Side-chain swaps in a minibinder against an ACT domain-containing protein

The target is an ACT domain-containing protein from Lentisphaerota.

Target sequence: MAIRQLSIFLENRVGRLASVAKALGDAGINIRGLSVADTKDFGILRLIVDDVVAAENVLRSHDTVCQINDVTAVDVDNQPGGLAKVLTALNEAAVNVEYMYAIAEPKGVRPVMIFRFGDAKDAAMAALQKAGVHLYDEQDLLGK

Starting binder: GYSLSISEDDDGAATIQVLAPASEVDEVAEDFEEQLDEAPFSEPAKRKLRRAFNDSLVLVRQAEDDAVAVLDLVAV

Structure prediction before any mutation:
Amino acid sequence: MAIRQLSIFLENRVGRLASVAKALGDAGINIRGLSVADTKDFGILRLIVDDVVAAENVLRSHDTVCQINDVTAVDVDNQPGGLAKVLTALNEAAVNVEYMYAIAEPKGVRPVMIFRFGDAKDAAMAALQKAGVHLYDEQDLLGK
Amino acid sequence: GYSLSISEDDDGAATIQVLAPASEVDEVAEDFEEQLDEAPFSEPAKRKLRRAFNDSLVLVRQAEDDAVAVLDLVAV
């Protein structure tokens, strides 16, 4: 089961995130989770939104380089060791994790972790399901 | 609850790491300014970090209240 993430490539220009925010806000796009990684090697904004196709269209009409990527939304037990169970299952299957980030509040909310596996996605999902780890689909995560 | 860390990476660049619910963005912003004021970075590096942080907050303020924001920013 795959979730669609919008990936927005950031250049080193002042106000770029504000421009993206304005474009998405003007179009009524709701942000359900985000990760901003602006490192010395690259800058990337990762969004989980309610309407990823509309968001992509809006950003492309504003000359913003972006793409839609498949990611996996993983339920993490909200108790000590919940994330470790997931990572152990992936390690045992020798699955590489390209990146991960949280999209749920750490306290008082069931944690959801977003993972990108790339070429190893099928093996990763099989290993997680074999370990009894719940995976979200878009309907479960985004609410229809 | 949120976490905020301002530090230096392996190459000496000033970095910010944030994990926060969107609903706590105002507390994060106040904590950021307090920590940045005390940080041992150059004023140009502080200005770059402040700009990157404040630009990211525009998106965080638009997110659903229960959304989680993850920021990993560097002054380059």
């Amino acid at each position: 089961m795959a979730i669609r993430q919008l990936s927005i490539f950031l250049e080193n220009r002042v106000g770029r995130l504000a421009s993206v925010a304005k474009a998405l806000g003007d179009a009524g796009i709701n942000i359900r989770g985000l990760s901003v990684a602006d490192t010395k090697d690259f800058g990337i904004l990762r969004l989980i939104v309610d309407d990823v196709v509309a968001a992509e269209n809006v950003l492309r009409s504003h000359d913003t380089v972006c793409q839609i990527n498949d990611v996996t939304a993983v339920d993490v037990d909200n108790q000590p060791g919940g994330l470790a169970k997931v990572l152990t299952a992936l390690n045992e299957a020798a699955v590489n994790v390209e990146y991960m980030y949280a999209i749920a509040e750490p306290k008082g909310v069931r944690p959801v972790m977003i993972f990108r596996f790339g070429d190893a996605k099928d093996a990763a999902m099989a290993a997680l399901q074999k370990a009894g780890v719940h995976l979200y689909d878009e309907q479960d995560l985004l609410g229809k | 609850g949120y976490s905020l860390s301002i530090s230096e990476d392996d190459d000496g660049a000033a970095t910010i790491q944030v994990l926060a619910p969107a609903s706590e963005v105002d507390e994060v912003a106040e904590d950021f300014e307090e920590q940045l004021d005390e940080a041992p970075f150059s004023e140009p590096a502080k200005r770059k970090l402040r700009r990157a942080f404040n630009d990211s907050l525009v998106l965080v303020r638009q997110a659903e209240d229960d959304a989680v924001a993850v920021l990993d920013l560097v002054a380059v």

All structures and binding effects here are computed rather than measured, so they may be mistaken.

For A63G, predicted binding is much lower than for the starting binder, our baseline. A63 sits in a binder loop against the target's I31, and with glycine there is no reliable placement of the binder. Losing the methyl group and loosening the backbone could both contribute.

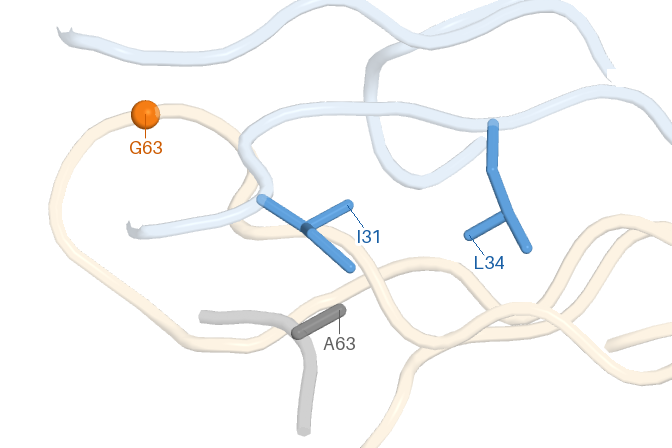
A63G overlaid on the earlier pose near target I31 and L34, with the old side chain gray, the new one orange and target residues blue. Throughout, dashed lines are the polar contacts of just the one model drawn; a bond that most other predictions lack is treated as absent in the text.

Here L59V lowers predicted binding. From the binder's second helix, L59 reaches the target's L17, A21 and L45. Valine keeps L17 and L45 but trades A21 for L34. It is shorter and less comfortable in a helix, so it probably fills this hydrophobic patch less well.

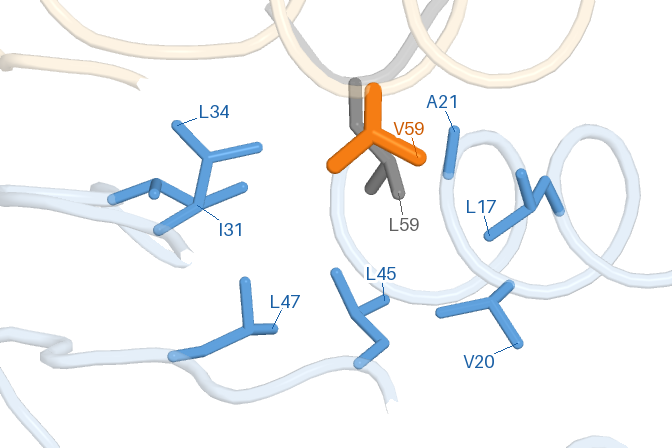
L59V among target residues including L17, A21, L34 and L45.

Benchmarked against the baseline, L59F ranks lower for predicted binding. Leucine's contacts with target L17, A21 and L45 give way to an uncertain binding mode. With both a smaller and a larger side chain losing, the patch seems to select for shape as well as hydrophobicity.

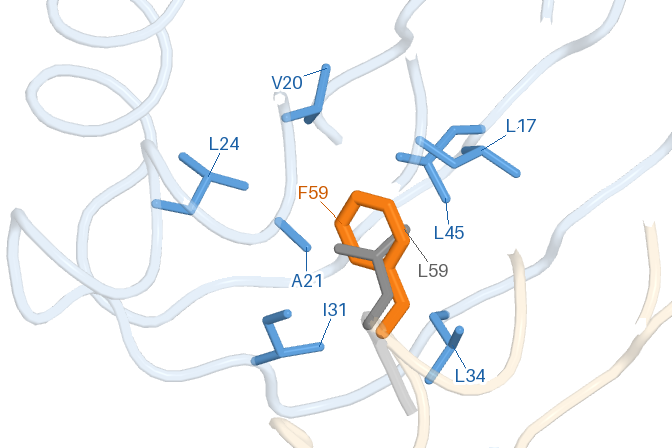
L59F with target L17, A21, I31 and L45 among its neighbors.

With L73S, the prediction is far weaker binding. L73, on the binder's third strand, rests against target V36, while the serine variant has no dependable docked structure. A small polar group is presumably a poor substitute for that nonpolar cover.

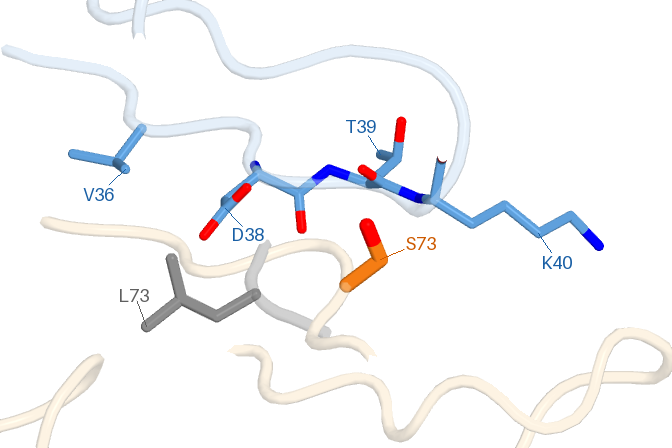
L73S superimposed on the earlier pose beside target V36, D38, T39 and K40.

As for P21Y, predicted binding is essentially unaffected. P21, in the binder's second strand, has no consistent target contact, and tyrosine only grazes the target's A104. The ring seems too peripheral to matter, and the baseline stays.

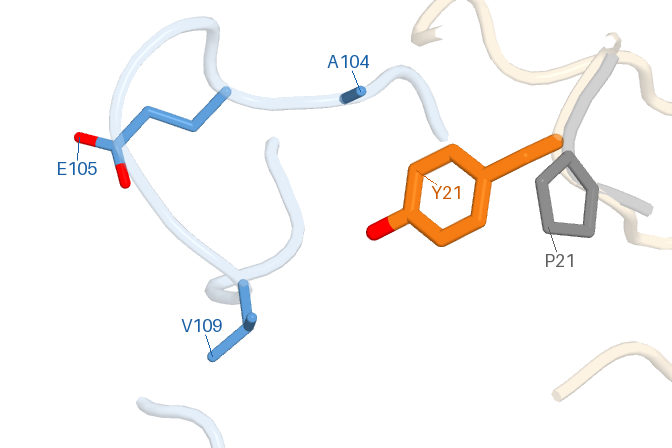
P21Y near target A104, E105 and V109.

Introducing A52R greatly increases predicted affinity. Alanine in the binder's second helix hardly reaches target D38, whereas arginine forms a salt bridge with it, hydrogen bonds to target N12 and lies against target L17. The binder's D55 also gains contact with target G15 and hydrogen bonds to the backbone of R16 and L17. Arginine's long nonpolar stem and charged tip appear to suit this mixed surface. This design becomes the baseline.

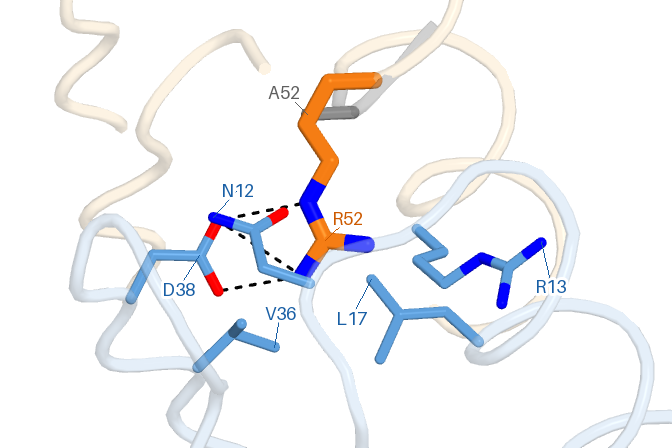
A52R with target N12, R13, L17, V36 and D38.

For V60A/Q62E, computed binding is much lower. Both positions are in the binder's second helix, where V60 brushes target L34 and Q62 leans on target A21 and hydrogen bonds to its backbone. The variant has no trustworthy pose. Alanine removes nonpolar bulk and glutamate cannot donate a hydrogen bond, but the two effects cannot be separated.

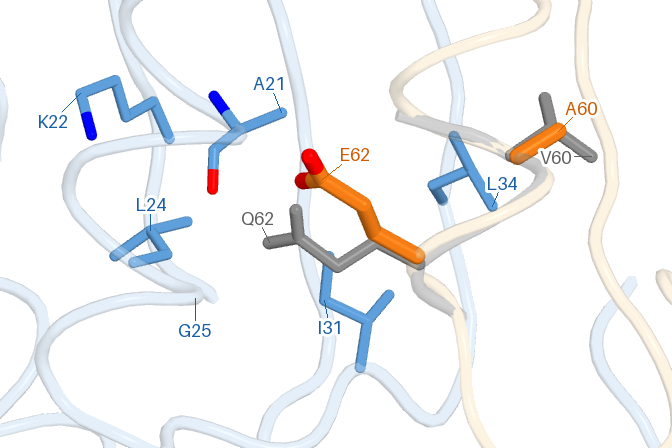
V60A/Q62E laid onto the earlier pose near target A21, K22, I31 and L34.

Here Q62T sharply lowers predicted binding. Glutamine's packing and hydrogen bond at target A21 are replaced by no clear docking at all. Threonine is shorter and a poor helix former, but the contacts don't establish the cause.

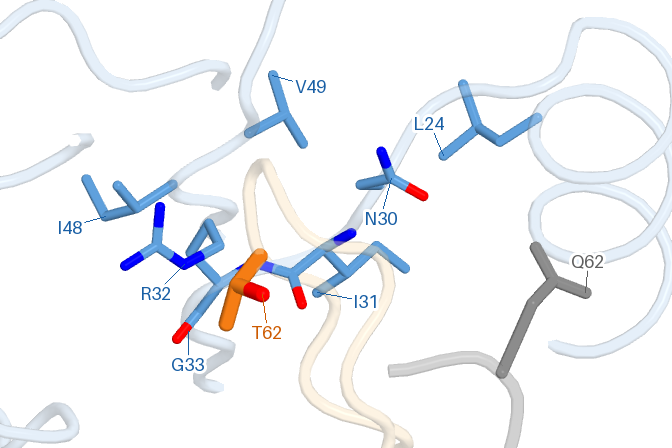
Q62T overlaid on the earlier pose, with target residues including L24, N30, I31 and R32.

Against the baseline, R52M/S56Y ranks lower for predicted binding. Methionine still touches target D38 but gives up arginine's salt bridge and its contacts with target N12 and L17. On the same helix, S56 only skims target L17, while tyrosine reaches L10, L17, V36 and D38 and hydrogen bonds to D38.

Elsewhere, binder D9 gains a salt bridge to target K40, and binder V74 adds contacts at D38 and K40, but binder R51 and D55 lose target V14 and G15, respectively. The gains apparently don't cover the losses, though neither swap can be blamed alone.

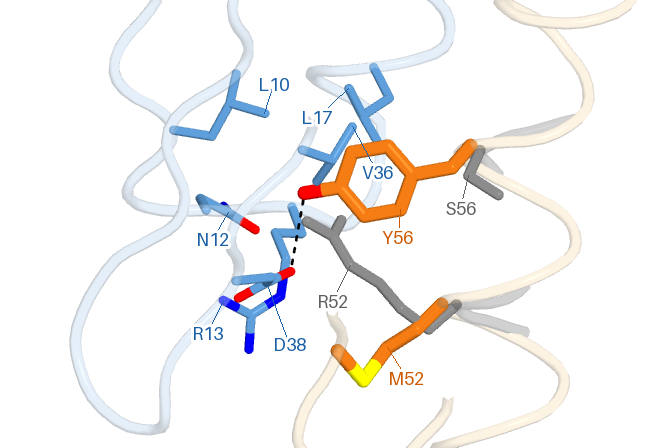
R52M/S56Y with target L10, N12, L17, V36 and D38.

With S56N, the call is weaker predicted binding. Asparagine presses more fully on target L17 than serine does, but binder R52 loses target N12 and L17, and binder D55 loses a hydrogen bond to the backbone of target G15. A larger polar group here may crowd its helix neighbors.

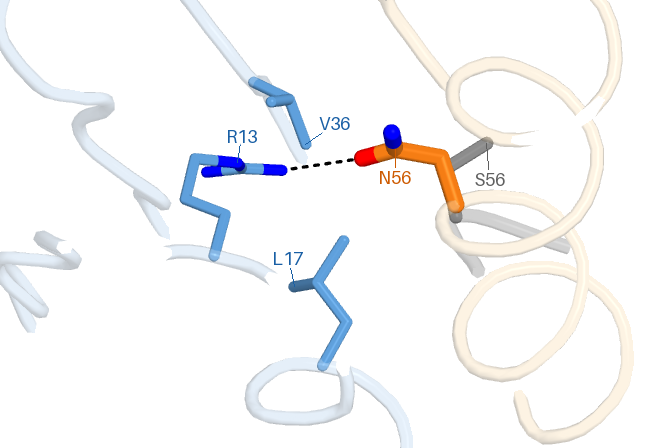
S56N beside target R13, L17 and V36.

As for V74R, predicted binding improves. On the binder's third strand, valine contacts target D38 and T39, with backbone hydrogen bonds to N12 and D38. Arginine keeps the D38 interactions, drops N12 and T39, and lies along target K40. Binder R51 also loses target V14, and binder R52 its bond to N12. Positive charge near D38 might help, but no new salt bridge appears, so the contacts leave the gain unexplained. V74R joins the baseline.

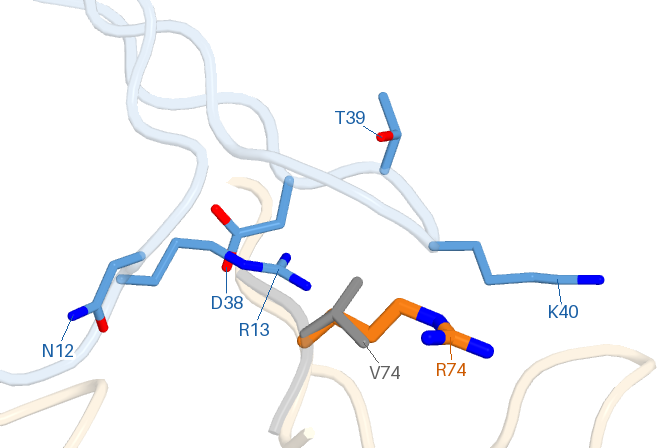
V74R with target N12, R13, D38, T39 and K40.

Introducing E30R/V76N leaves predicted affinity about where it was. Position 30, in the binder's first helix, makes no lasting target contact with either charge. At the binder's tail, valine's contact with target R13 is exchanged for an asparagine hydrogen bond to the backbone of target K40, and binder R51 regains target V14. It looks like an even trade, and neither swap is kept.

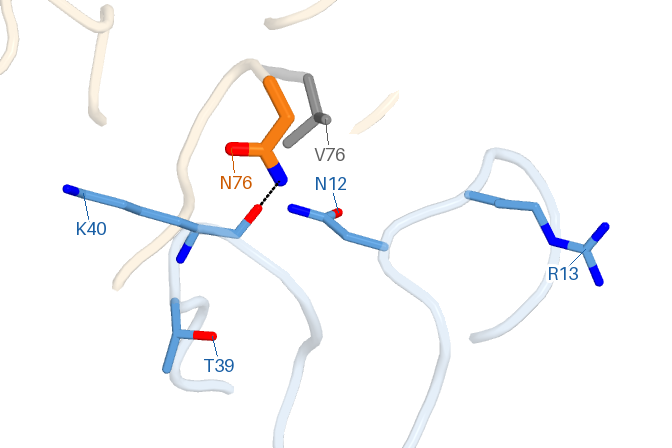
V76N near target N12, R13, T39 and K40.

For S56A/V68I, predicted binding is higher. Binder position 56 still only grazes target L17. On the third strand, isoleucine keeps valine's backbone hydrogen bond with target L34 and its contacts with A102, I103 and A104. Alanine may steady the helix and isoleucine may fill its patch better, but the unchanged contacts can't say which matters. Both swaps enter the baseline.

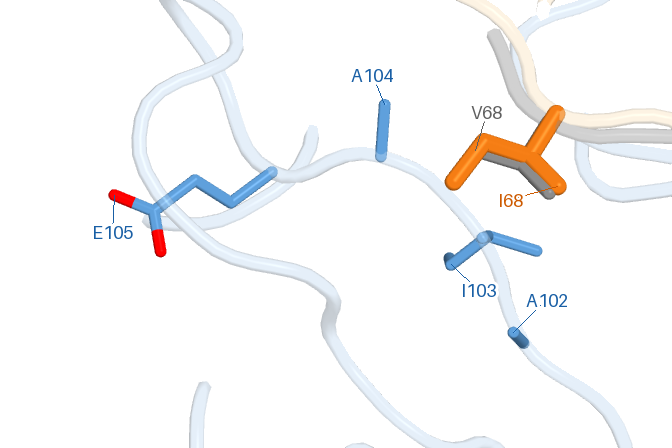
V68I against target A102, I103, A104 and E105.

Here E64D keeps predicted binding roughly steady. This binder loop residue retains its backbone hydrogen bond with target I31 and its salt bridge to R32, although the shorter aspartate no longer nestles against N30 and R32. Those two polar interactions seem to be enough. The baseline keeps E64.

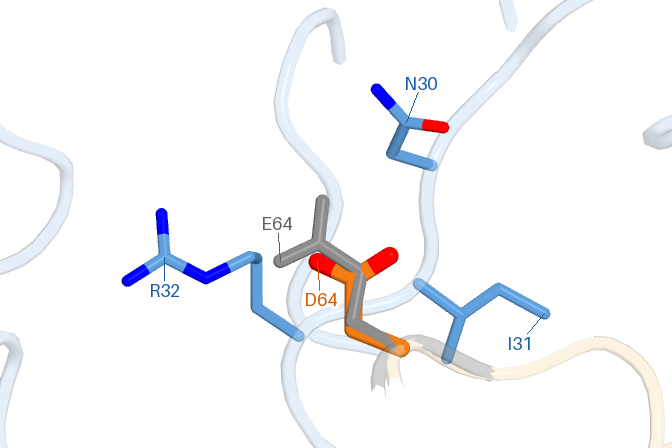
E64D with target N30, I31 and R32.

Compared with the baseline, Q62V ranks about equally for predicted binding and is not adopted. Valine stays against target A21 without the hydrogen bond, and binder L59 picks up target L17. So that bond looks dispensable, at least in this background. Valine is short and branched like threonine, so the earlier loss with Q62T may reflect polarity or the different baseline.

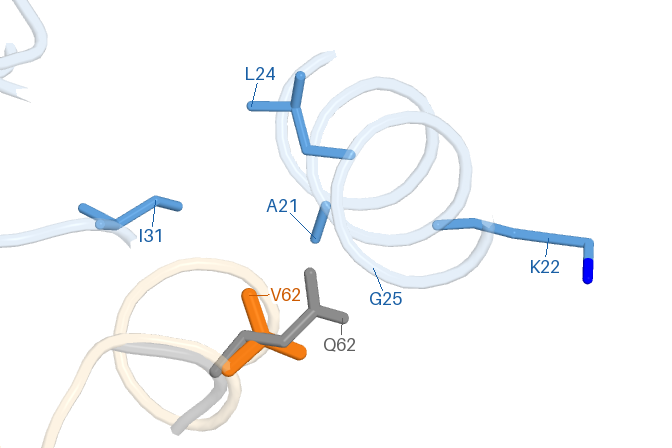
Q62V near target A21, K22, L24, G25 and I31.

With A13M/Q62V, the prediction is far weaker binding, with no reliable pose. Binder Q62 had been contacting target A21, while A13, in the binder's second strand, had no regular target contact. Since Q62V alone is tolerated on this baseline, suspicion falls on A13M or the combination. Methionine may disturb the binder's own fold.

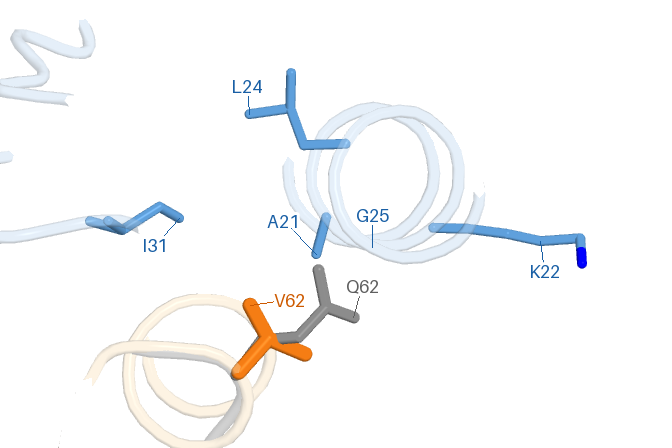
Q62V beside target A21, K22, L24, G25 and I31.

The best design overall is A52R/S56A/V68I/V74R, with a confidently modelled interface and far better predicted binding than the start.

Final binder: GYSLSISEDDDGAATIQVLAPASEVDEVAEDFEEQLDEAPFSEPAKRKLRRRFNDALVLVRQAEDDAIAVLDLRAV

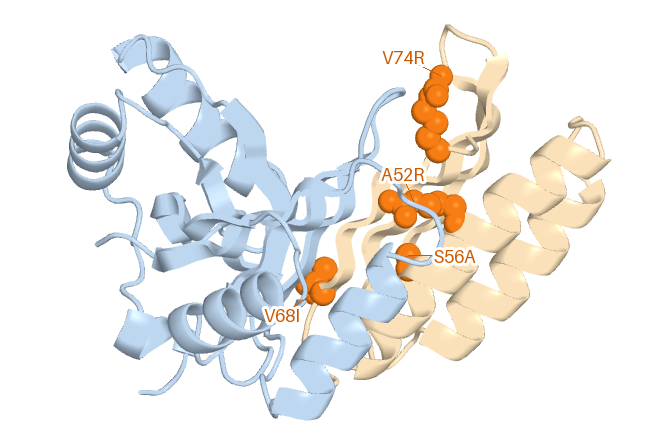
The final complex, with the target pale blue, the binder pale orange and side chains that differ from the start as orange spheres.

The predictions favor a binder that pairs a strand with the target's L34 to D38 and sets a helix against L17 to A21. Along the binder strand, 68, 70 and 72 supply backbone hydrogen bonds, with a branched hydrophobe at 68 facing target A102 to A104, leucine at 73 covering target V36, and arginine at 74 beside target D38 and K40.

On the binder helix, they favor arginine at 52 to pair with target D38, aspartate at 55 bonding to the target backbone from G15 to A18, a small residue at 56 and leucine at 59. Glutamine or valine serves at 62, against target A21. The following loop does best with alanine at 63 against target I31, and accepts either acid at 64 opposite target R32.

The swaps to avoid, going by these predictions, are valine or phenylalanine at 59, asparagine at 56, threonine at 62, glycine at 63 and serine at 73. Added bulk at binder position 13 also deserves caution, even though the alanine there makes no steady contact with the target.